# Mutating an antibody Fv against a DUF6471 domain

The surface this Fv covers is the end of one helix, the loop that follows it and part of a later helix, with exposed backbone and hydrophobic side chains flanked by charges. The target is a DUF6471 domain-containing protein from Pseudomonadota.

Target: MITQPDWTERASRYLKAELKRQGVTYDDLAARLNAIGFQETKASISNKISRGAFTAAFFLAALHVAGAQVVRIDDA

Starting Fv: VH: EVQLVQSGAEVKKPGSSVKVSCKASGYDFKNYAIHWVRQAPGQSLEWIGYILPANGVTDYNQKFKNRATLTVDNPTNTAYMELSSLRSEDTAFYYCVNMDVASAYWGQGTLVTVSS VL: DIQLTQSPSTLSASVGDRVTITCRASESIEYEGKDDLTWFQQKPGKAPKLLMYAVDKLGSGVPSRFSGSGSGTEFTLTISSLQPDDFATYYCQQFLFGISSFGQGTKVEVK

Predicted complex (target, then binder):
Amino acid sequence: MITQPDWTERASRYLKAELKRQGVTYDDLAARLNAIGFQETKASISNKISRGAFTAAFFLAALHVAGAQVVRIDDA
Amino acid sequence: EVQLVQSGAEVKKPGSSVKVSCKASGYDFKNYAIHWVRQAPGQSLEWIGYILPANGVTDYNQKFKNRATLTVDNPTNTAYMELSSLRSEDTAFYYCVNMDVASAYWGQGTLVTVSS
Amino acid sequence: DIQLTQSPSTLSASVGDRVTITCRASESIEYEGKDDLTWFQQKPGKAPKLLMYAVDKLGSGVPSRFSGSGSGTEFTLTISSLQPDDFATYYCQQFLFGISSFGQGTKVEVK
């Protein structure tokens, strides 16, 4: 059986850690994303982040409005 | 009550710059973008850009990105729009807007007139 | 950039008429099964007022004679029975991922 790396779990952990590092709550994130045209709630963000299967657009936008400047793949 | 109060009307010569202020109150300034929109007399609305005060990130309409600069002063809850290399076509009402997918709160508008 | 084109540019109507305004996007504005298309109403000398958001949701205090529909690239605003207060200019807006544009406007004027 061939197993794949769990990139969804790594993405989830990366985004959670960065939001915590920046002091950004899920409520803050929802407000900031909606200010740039997303349609998110605290619940929808929590669900996306726990799954780690969010779009690359969501990931980059979330990091952007949270204040992240660099993504390091080897930190995931 | 959400309020956005803008600076007063300006008369400018071609080639100069203008900086319009927008003082916000009644909400958590840092988590909501301030958008800037202009409207020439008798014309349609034109989006200039936004700034998110929490971290200063901006995006611009490509038409303006070489001439417009959006900034904030978080201690005073004030946003600024600076437009350089002014021309007569820049004569317009300039609005700051606290806007997201579900709401919009507009400033009163600032008339900028560019004439020789 | 996504261009929005409204039709008609001007519409003459009488009180009680059903009015339909169309907004067409140059490319799809859909993200995750949702479209972030907003309608504004503007009267002379005033800032625009949010009328509809997310295609079909009424803004605060907006009467139910206003409705919206559409998806992808084609959107409509409908006034089921035009009232005197509804003579104004209407703009559609998109701001997918924060990059925004407005339609050129539709002026609804008395016949």

Every structure and binding effect here is predicted by computation, not measured. Numbering is sequential along each chain; binder residues carry VH or VL, and unprefixed residues are the target's. Each mutant is built on the incumbent, the best design so far, and its mutations are kept only if it outperforms that design.

## 1. CDR-H1 and CDR-H3

Grafting VH Y32F/V101T onto the starting design leaves its predicted grip about unchanged. VH F32 rests against A31 as the tyrosine did. VH T101 keeps the backbone hydrogen bond to N34 and adds one to the F38 backbone, perhaps only repaying the cost of burying a hydroxyl.

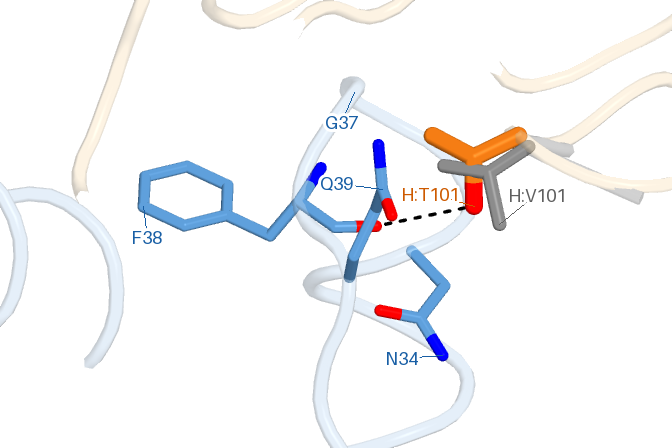
VH V101T beside target N34, G37, F38 and Q39, with the old side chain gray, the new one orange and the target blue. Dashes in these pictures mark polar contacts in a single prediction; a bond that most other predictions lack is treated as absent in the text.

## 2. CDR-H1, CDR-H2 and CDR-L3

Mutant VH N31W/Y50M with VL F95H/G98F is predicted to be strongly affinity-lowering. No reliable pose emerges, so only the old contacts can guide us. VH N31 hydrogen-bonds to D28 and R32, while the other three positions surround I36, where added bulk or polarity may fit poorly.

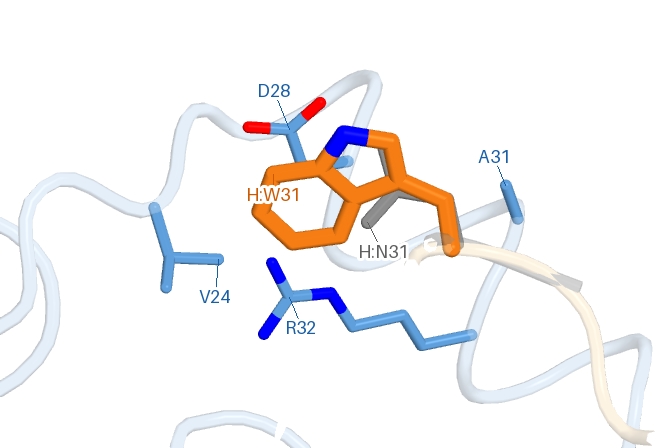
VH N31W, laid onto the earlier design's pose, with target V24, D28, A31 and R32.

## 3. CDR-H1, CDR-H3 and CDR-L1

The modelled grip of VH N31E/D100L with VL Y31N/D36L loosens. VH E31 exchanges hydrogen bonds to D28 and R32 for a probably repulsive approach to D28. VH L100 leaves N34, and VL N31 gives up the tyrosine's hold on F38 and T55. VL L36 settles against G37 and Q39, but neighboring backbone bonds to N34 and Q39 disappear.

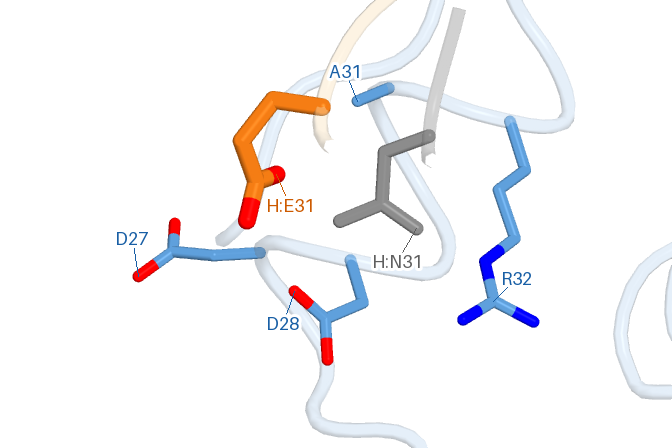
VH N31E with target D27, D28, A31 and R32.

## 4. CDR-H2, CDR-H3 and CDR-L3

Adding VH Y50R/L52M/D100N and VL F97Y greatly loosens the predicted grip. The original residues meet I36, R32 and V65, N34, and F38 respectively, but the mutant cannot be placed with confidence. An arginine beside hydrophobic I36 is one plausible culprit.

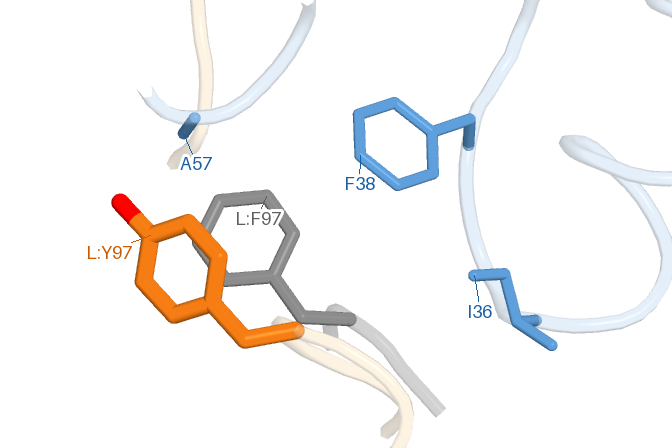
VL F97Y, laid onto the earlier design's pose, with target I36, F38 and A57.

## 5. CDR-H2 and CDR-L3

VH N55K with VL F95T comes out as affinity-preserving in the prediction. The lysine swaps hydrogen bonds to the H64 and V65 backbone for one to Q22, and VL T95 still touches I36 and G37. Although CDR-H3 loses some packing against N34, both positions seem to have latitude.

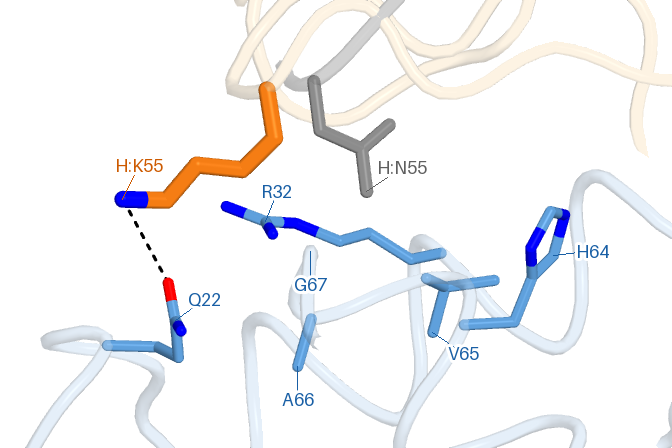
VH N55K with target Q22, R32, H64, V65, A66 and G67.

## 6. CDR-L1 and CDR-L3

The computed grip of VL E32N/F97M loosens sharply, and no trustworthy pose is found. In the incumbent, VL E32 forms a salt bridge with K48 despite the nearby negative charge of E40, while VL F97 lies against F38 and bonds to the I36 backbone. Losing the charge, the ring or both could be responsible.

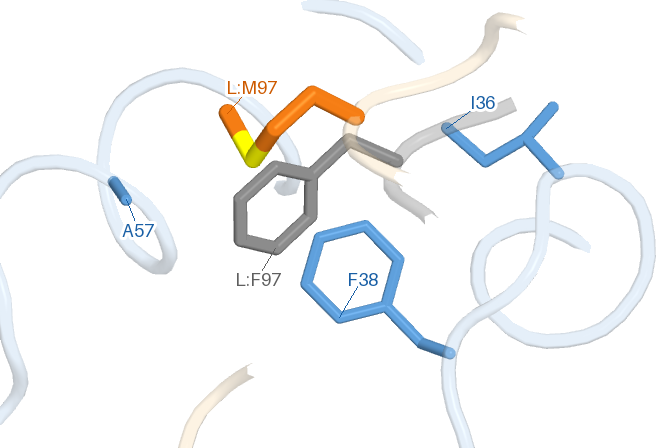
VL F97M with target I36, F38 and A57.

## 7. CDR-H3 and CDR-L1

Grafting on VH A102F and VL D36S improves the predicted grip, making this the incumbent. The alanine had no lasting contact, whereas VH F102 reaches N34 and Q39, though VH V101 packs less against N34. VL S36 hydrogen-bonds to Q39 and the G37 backbone, which the aspartate only grazed. Either new contact, or shedding a charge at the interface, could explain the gain.

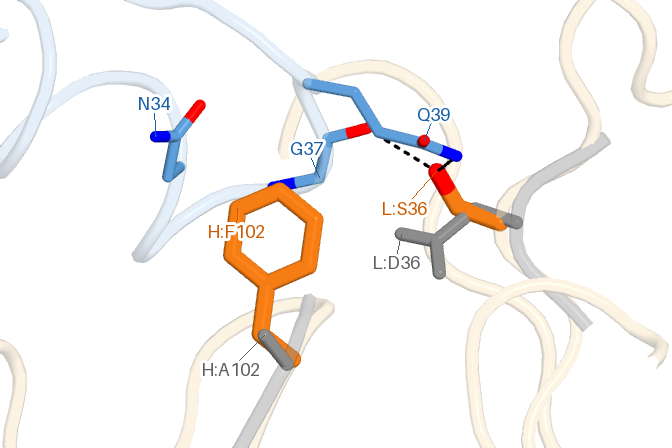
VL D36S and VH A102F with target N34, G37 and Q39.

## 8. CDR-H2

VH L52Y/N55F is predicted to lower affinity. VH Y52 extends the leucine's contacts with R32 and V65 to A35 and I36, and bonds to the R32 backbone. VH F55, however, forfeits hydrogen bonds to the V65 and A66 backbone and only brushes the surface. That loss, or the cost of accommodating the tyrosine hydroxyl, may outweigh the extra packing.

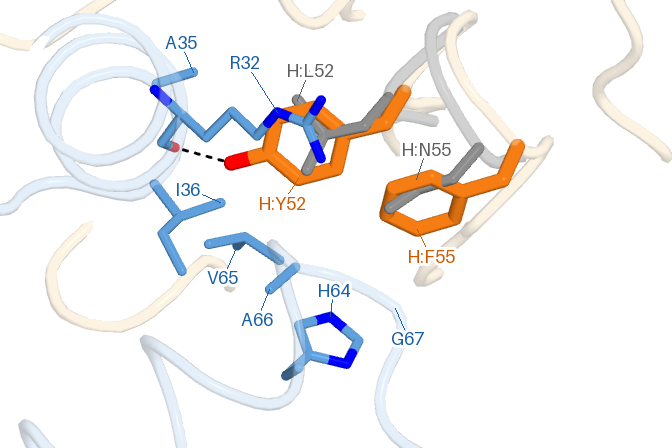
VH L52Y/N55F with target R32, A35, I36, H64, V65, A66 and G67.

## 9. CDR-H2 and CDR-H3

The modelled grip of VH L52F/D100S tightens, and both mutations go forward. VH F52 spans R32, A35, I36 and V65, filling this largely nonpolar patch more fully than leucine. VH S100 keeps the aspartate's contact with N34 without its charge, and VH V101 packs against N34 again. The ring is an attractive explanation, but the serine may contribute.

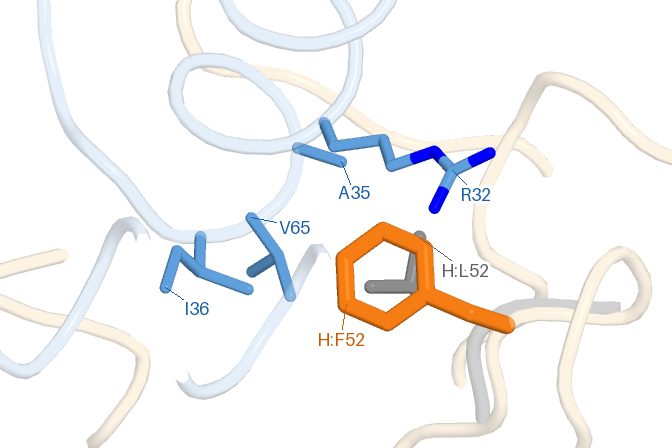
VH L52F with target R32, A35, I36 and V65.

## 10. CDR-H2

Putting VH F52Y/G56S on the incumbent loosens its predicted grip. The tyrosine retains R32 but lets go of A35, I36 and V65, and VH N55 loses its bond to the V65 backbone. VH 56 stays off the target as either residue. Tyrosine at VH 52 again accompanies a setback, suggesting that its hydroxyl is unwelcome.

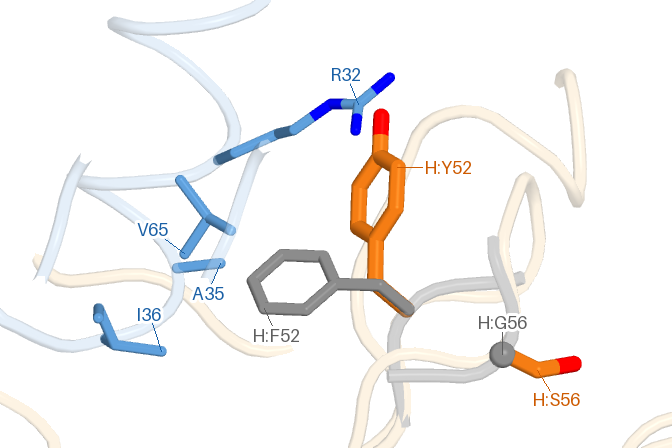
VH F52Y/G56S with target R32, A35, I36 and V65.

## 11. CDR-H1, CDR-H2, CDR-L1 and CDR-L3

VH F29Y/G56S with VL D35N/F95M is computed to be affinity-enhancing and becomes the incumbent. Neither VH position holds the target, yet VH K30 gains a salt bridge to D28 and VH N31 a hydrogen bond to it, possibly through a shift in CDR-H1. VL N35 preserves the backbone bond to Q39, and VL M95 keeps I36 and G37 while releasing A35. VL Y31 loses T55, and VL S36 its bond to G37. No single mutation can be credited, but VH G56S is evidently tolerable here.

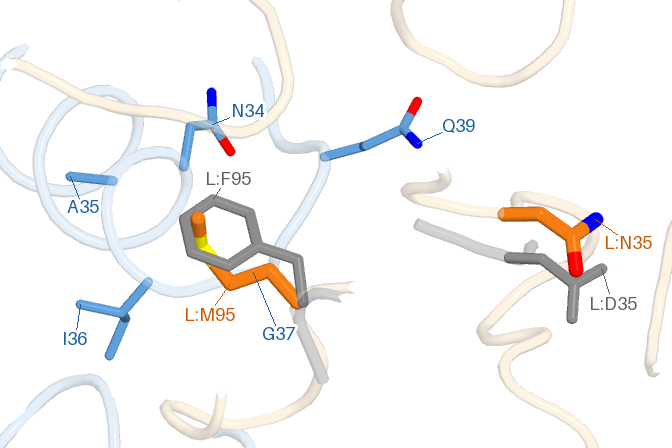
VL F95M/D35N with target N34, A35, I36, G37 and Q39.

## 12. CDR-H2 and CDR-L1

The predicted grip of VH Y50I with VL Y31W slackens. The tryptophan extends from F38 to T55 and A57, but VH I50 touches only A35, abandoning the tyrosine's contact with I36 and hydrogen bond to H64. The VH K30 salt bridge also goes. More surface at the edge apparently does not make up for these losses.

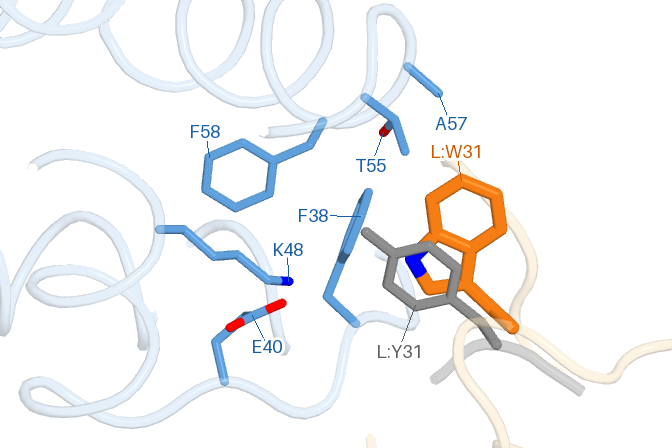
VL Y31W with target F38, E40, K48, T55, A57 and F58.

## 13. CDR-H1, CDR-H2, CDR-H3 and CDR-L1

Grafting on VH N31K/T58A/V101I and VL S36Y weakens the modelled grip. VH K31 pairs with D27 and D28, but the asparagine's hydrogen bonds and the VH K30 salt bridge vanish, so the new charge may merely displace the old. VH I101 keeps its backbone bond to N34 with less packing, and VL Y36 trades the Q39 hydrogen bond for contact along G37 to Q39. VH 58 skims H64 either way.

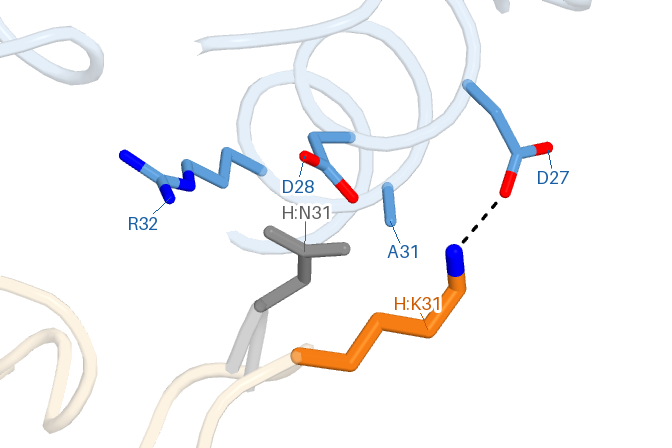
VH N31K with target D27, D28, A31 and R32.

## 14. CDR-H2, CDR-H3 and CDR-L1

VH A54S/V57R/V101L with VL Y31I is predicted to reduce affinity. VH R57 adds hydrogen bonds to H64 and the A68 backbone, and VH 54 remains marginal to R32. But VH L101 loses the backbone bond to N34, VH F102 comes away from N34 and Q39, and VL I31 no longer reaches F38. Leucine may be the wrong shape to seat CDR-H3.

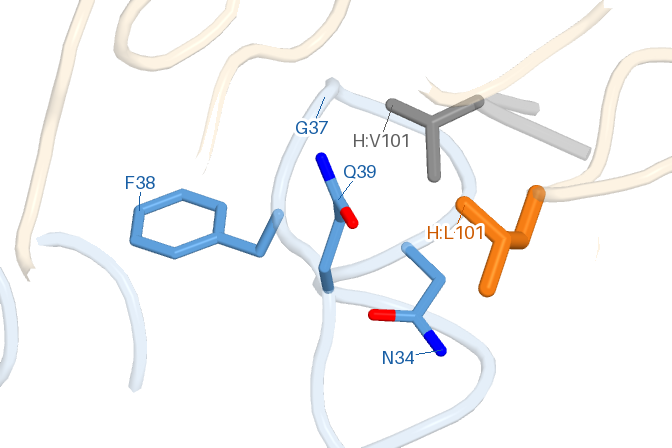
VH V101L with target N34, G37, F38 and Q39.

## 15. CDR-H2 and CDR-L3

The computed grip of VH D59Y with VL F97V neither tightens nor loosens appreciably. VH 59 hardly meets H64 before or after. VL V97 loses F38, while VL Y31 and VL S36 recover their bonds to T55 and G37. The ring at VL 97 looks dispensable here, which tentatively points to VL E32N in mutant 6.

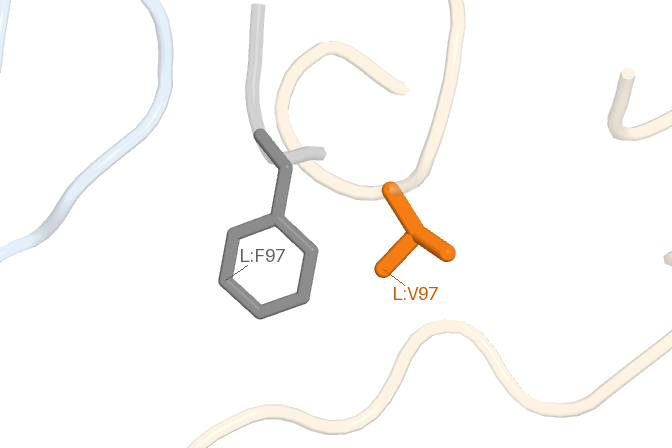
VL F97V, with the old binder laid onto the new pose and no target residue close enough to draw.

## 16. CDR-H2, CDR-H3 and CDR-L3

Adding VH F52L/S100N/F102K and VL M95F greatly loosens the predicted grip. VH L52 holds only V65, VH N100 makes a fainter contact with A35 than the serine did, and VH K102 leaves N34 and Q39. VL F95 covers I36 and G37 as methionine did. Removing both VH rings is the likeliest cause.

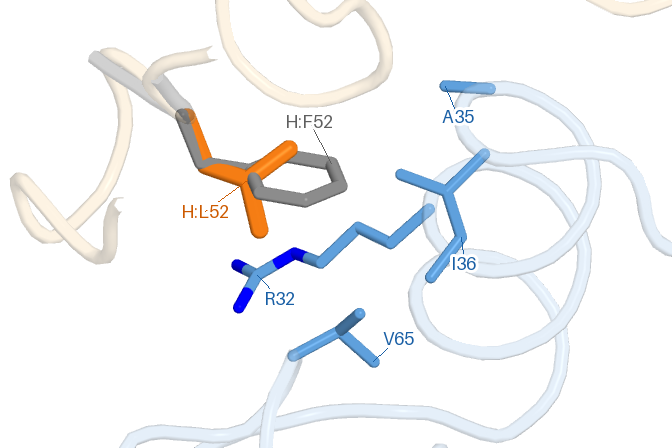
VH F52L with target R32, A35, I36 and V65.

## 17. CDR-L3

VL M95F/G98A is modelled as roughly affinity-preserving. The phenylalanine regains A35, while the alanine loses the glycine's backbone bond to I36, and the CDR-L1 bonds to T55 and G37 return. These changes may cancel, and VL M95F alone seems unlikely to explain mutant 16.

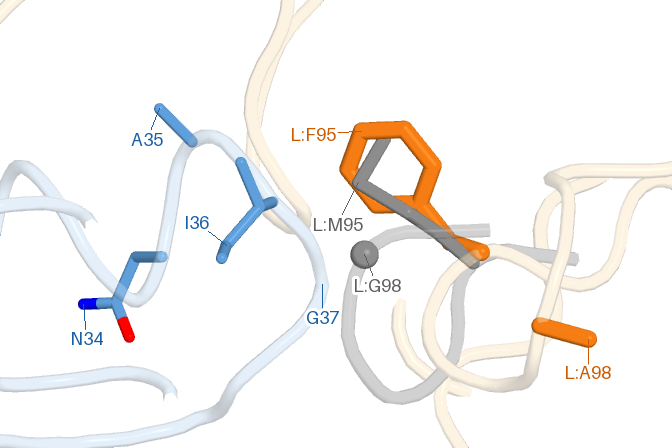
VL M95F/G98A with target N34, A35, I36 and G37.

## 18. CDR-H1, CDR-H2, CDR-H3 and CDR-L3

The predicted grip of VH K30M/D59T/F102N with VL G98F loosens greatly. VH M30 cannot form the D28 salt bridge, VH N102 drops N34 and Q39, and VH 59 remains peripheral. VL F98 contacts I36, A61 and H64 but sacrifices the backbone bond. Since alanine also loses that bond at little apparent cost, the ring's bulk or the VH losses probably matter more.

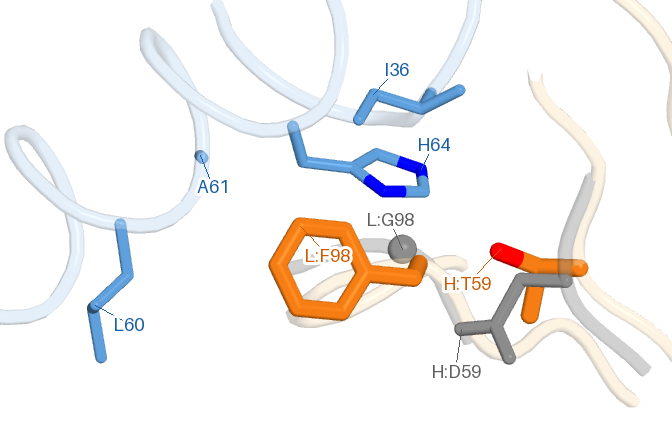
VL G98F and VH D59T with target I36, L60, A61 and H64.

## What this target wants

The best design is mutant 11, carrying VH F29Y/L52F/G56S/D100S/A102F and VL D35N/D36S/F95M. It is predicted to bind far better than the start, with a confidently modelled interface.

Final Fv: VH: EVQLVQSGAEVKKPGSSVKVSCKASGYDYKNYAIHWVRQAPGQSLEWIGYIFPANSVTDYNQKFKNRATLTVDNPTNTAYMELSSLRSEDTAFYYCVNMSVFSAYWGQGTLVTVSS VL: DIQLTQSPSTLSASVGDRVTITCRASESIEYEGKNSLTWFQQKPGKAPKLLMYAVDKLGSGVPSRFSGSGSGTEFTLTISSLQPDDFATYYCQQMLFGISSFGQGTKVEVK

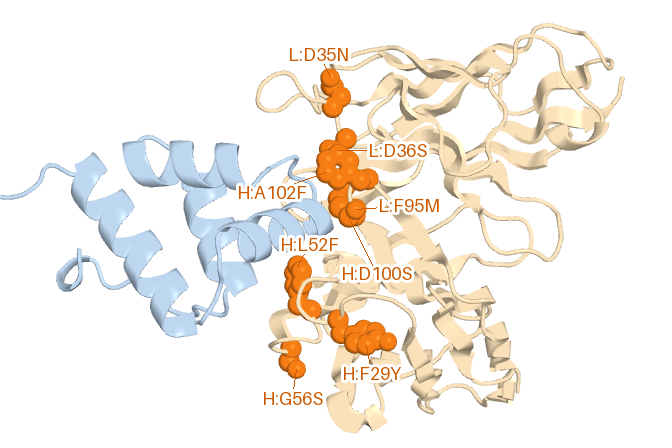
The whole final complex, with the target pale blue, the binder pale orange and side chains that differ from the start as orange spheres.

The predictions favor a binder that wraps N34 through Q39, although mutations always came in groups and each preference is an inference. Aromatic side chains do much of the packing: VH F52 over R32, A35, I36 and V65, VH Y50 between I36 and H64, VH F102 against N34 and Q39, and VL Y31 on F38. Between them, the models prefer compact residues: serine at VH 100 and VL 36, and valine or threonine at VH 101, whose backbone bonds to N34. VH H35 bonds to the A35 backbone, though it is never varied.

At the rim, the predictions favor VH K30 and neutral VH N31 facing D28 and R32, a polar side chain at VH 55, and acidic VL E32 opposite K48. VL 95 accepts several side chains, and VL 97 and VH 59 show some freedom.

They argue against tyrosine at VH 52, polar replacements for VH F102, larger residues at VH 101, a ring at VL 98 and an acid facing D28. Extra contacts at the edge do not bring a predicted gain when established ones are lost in exchange.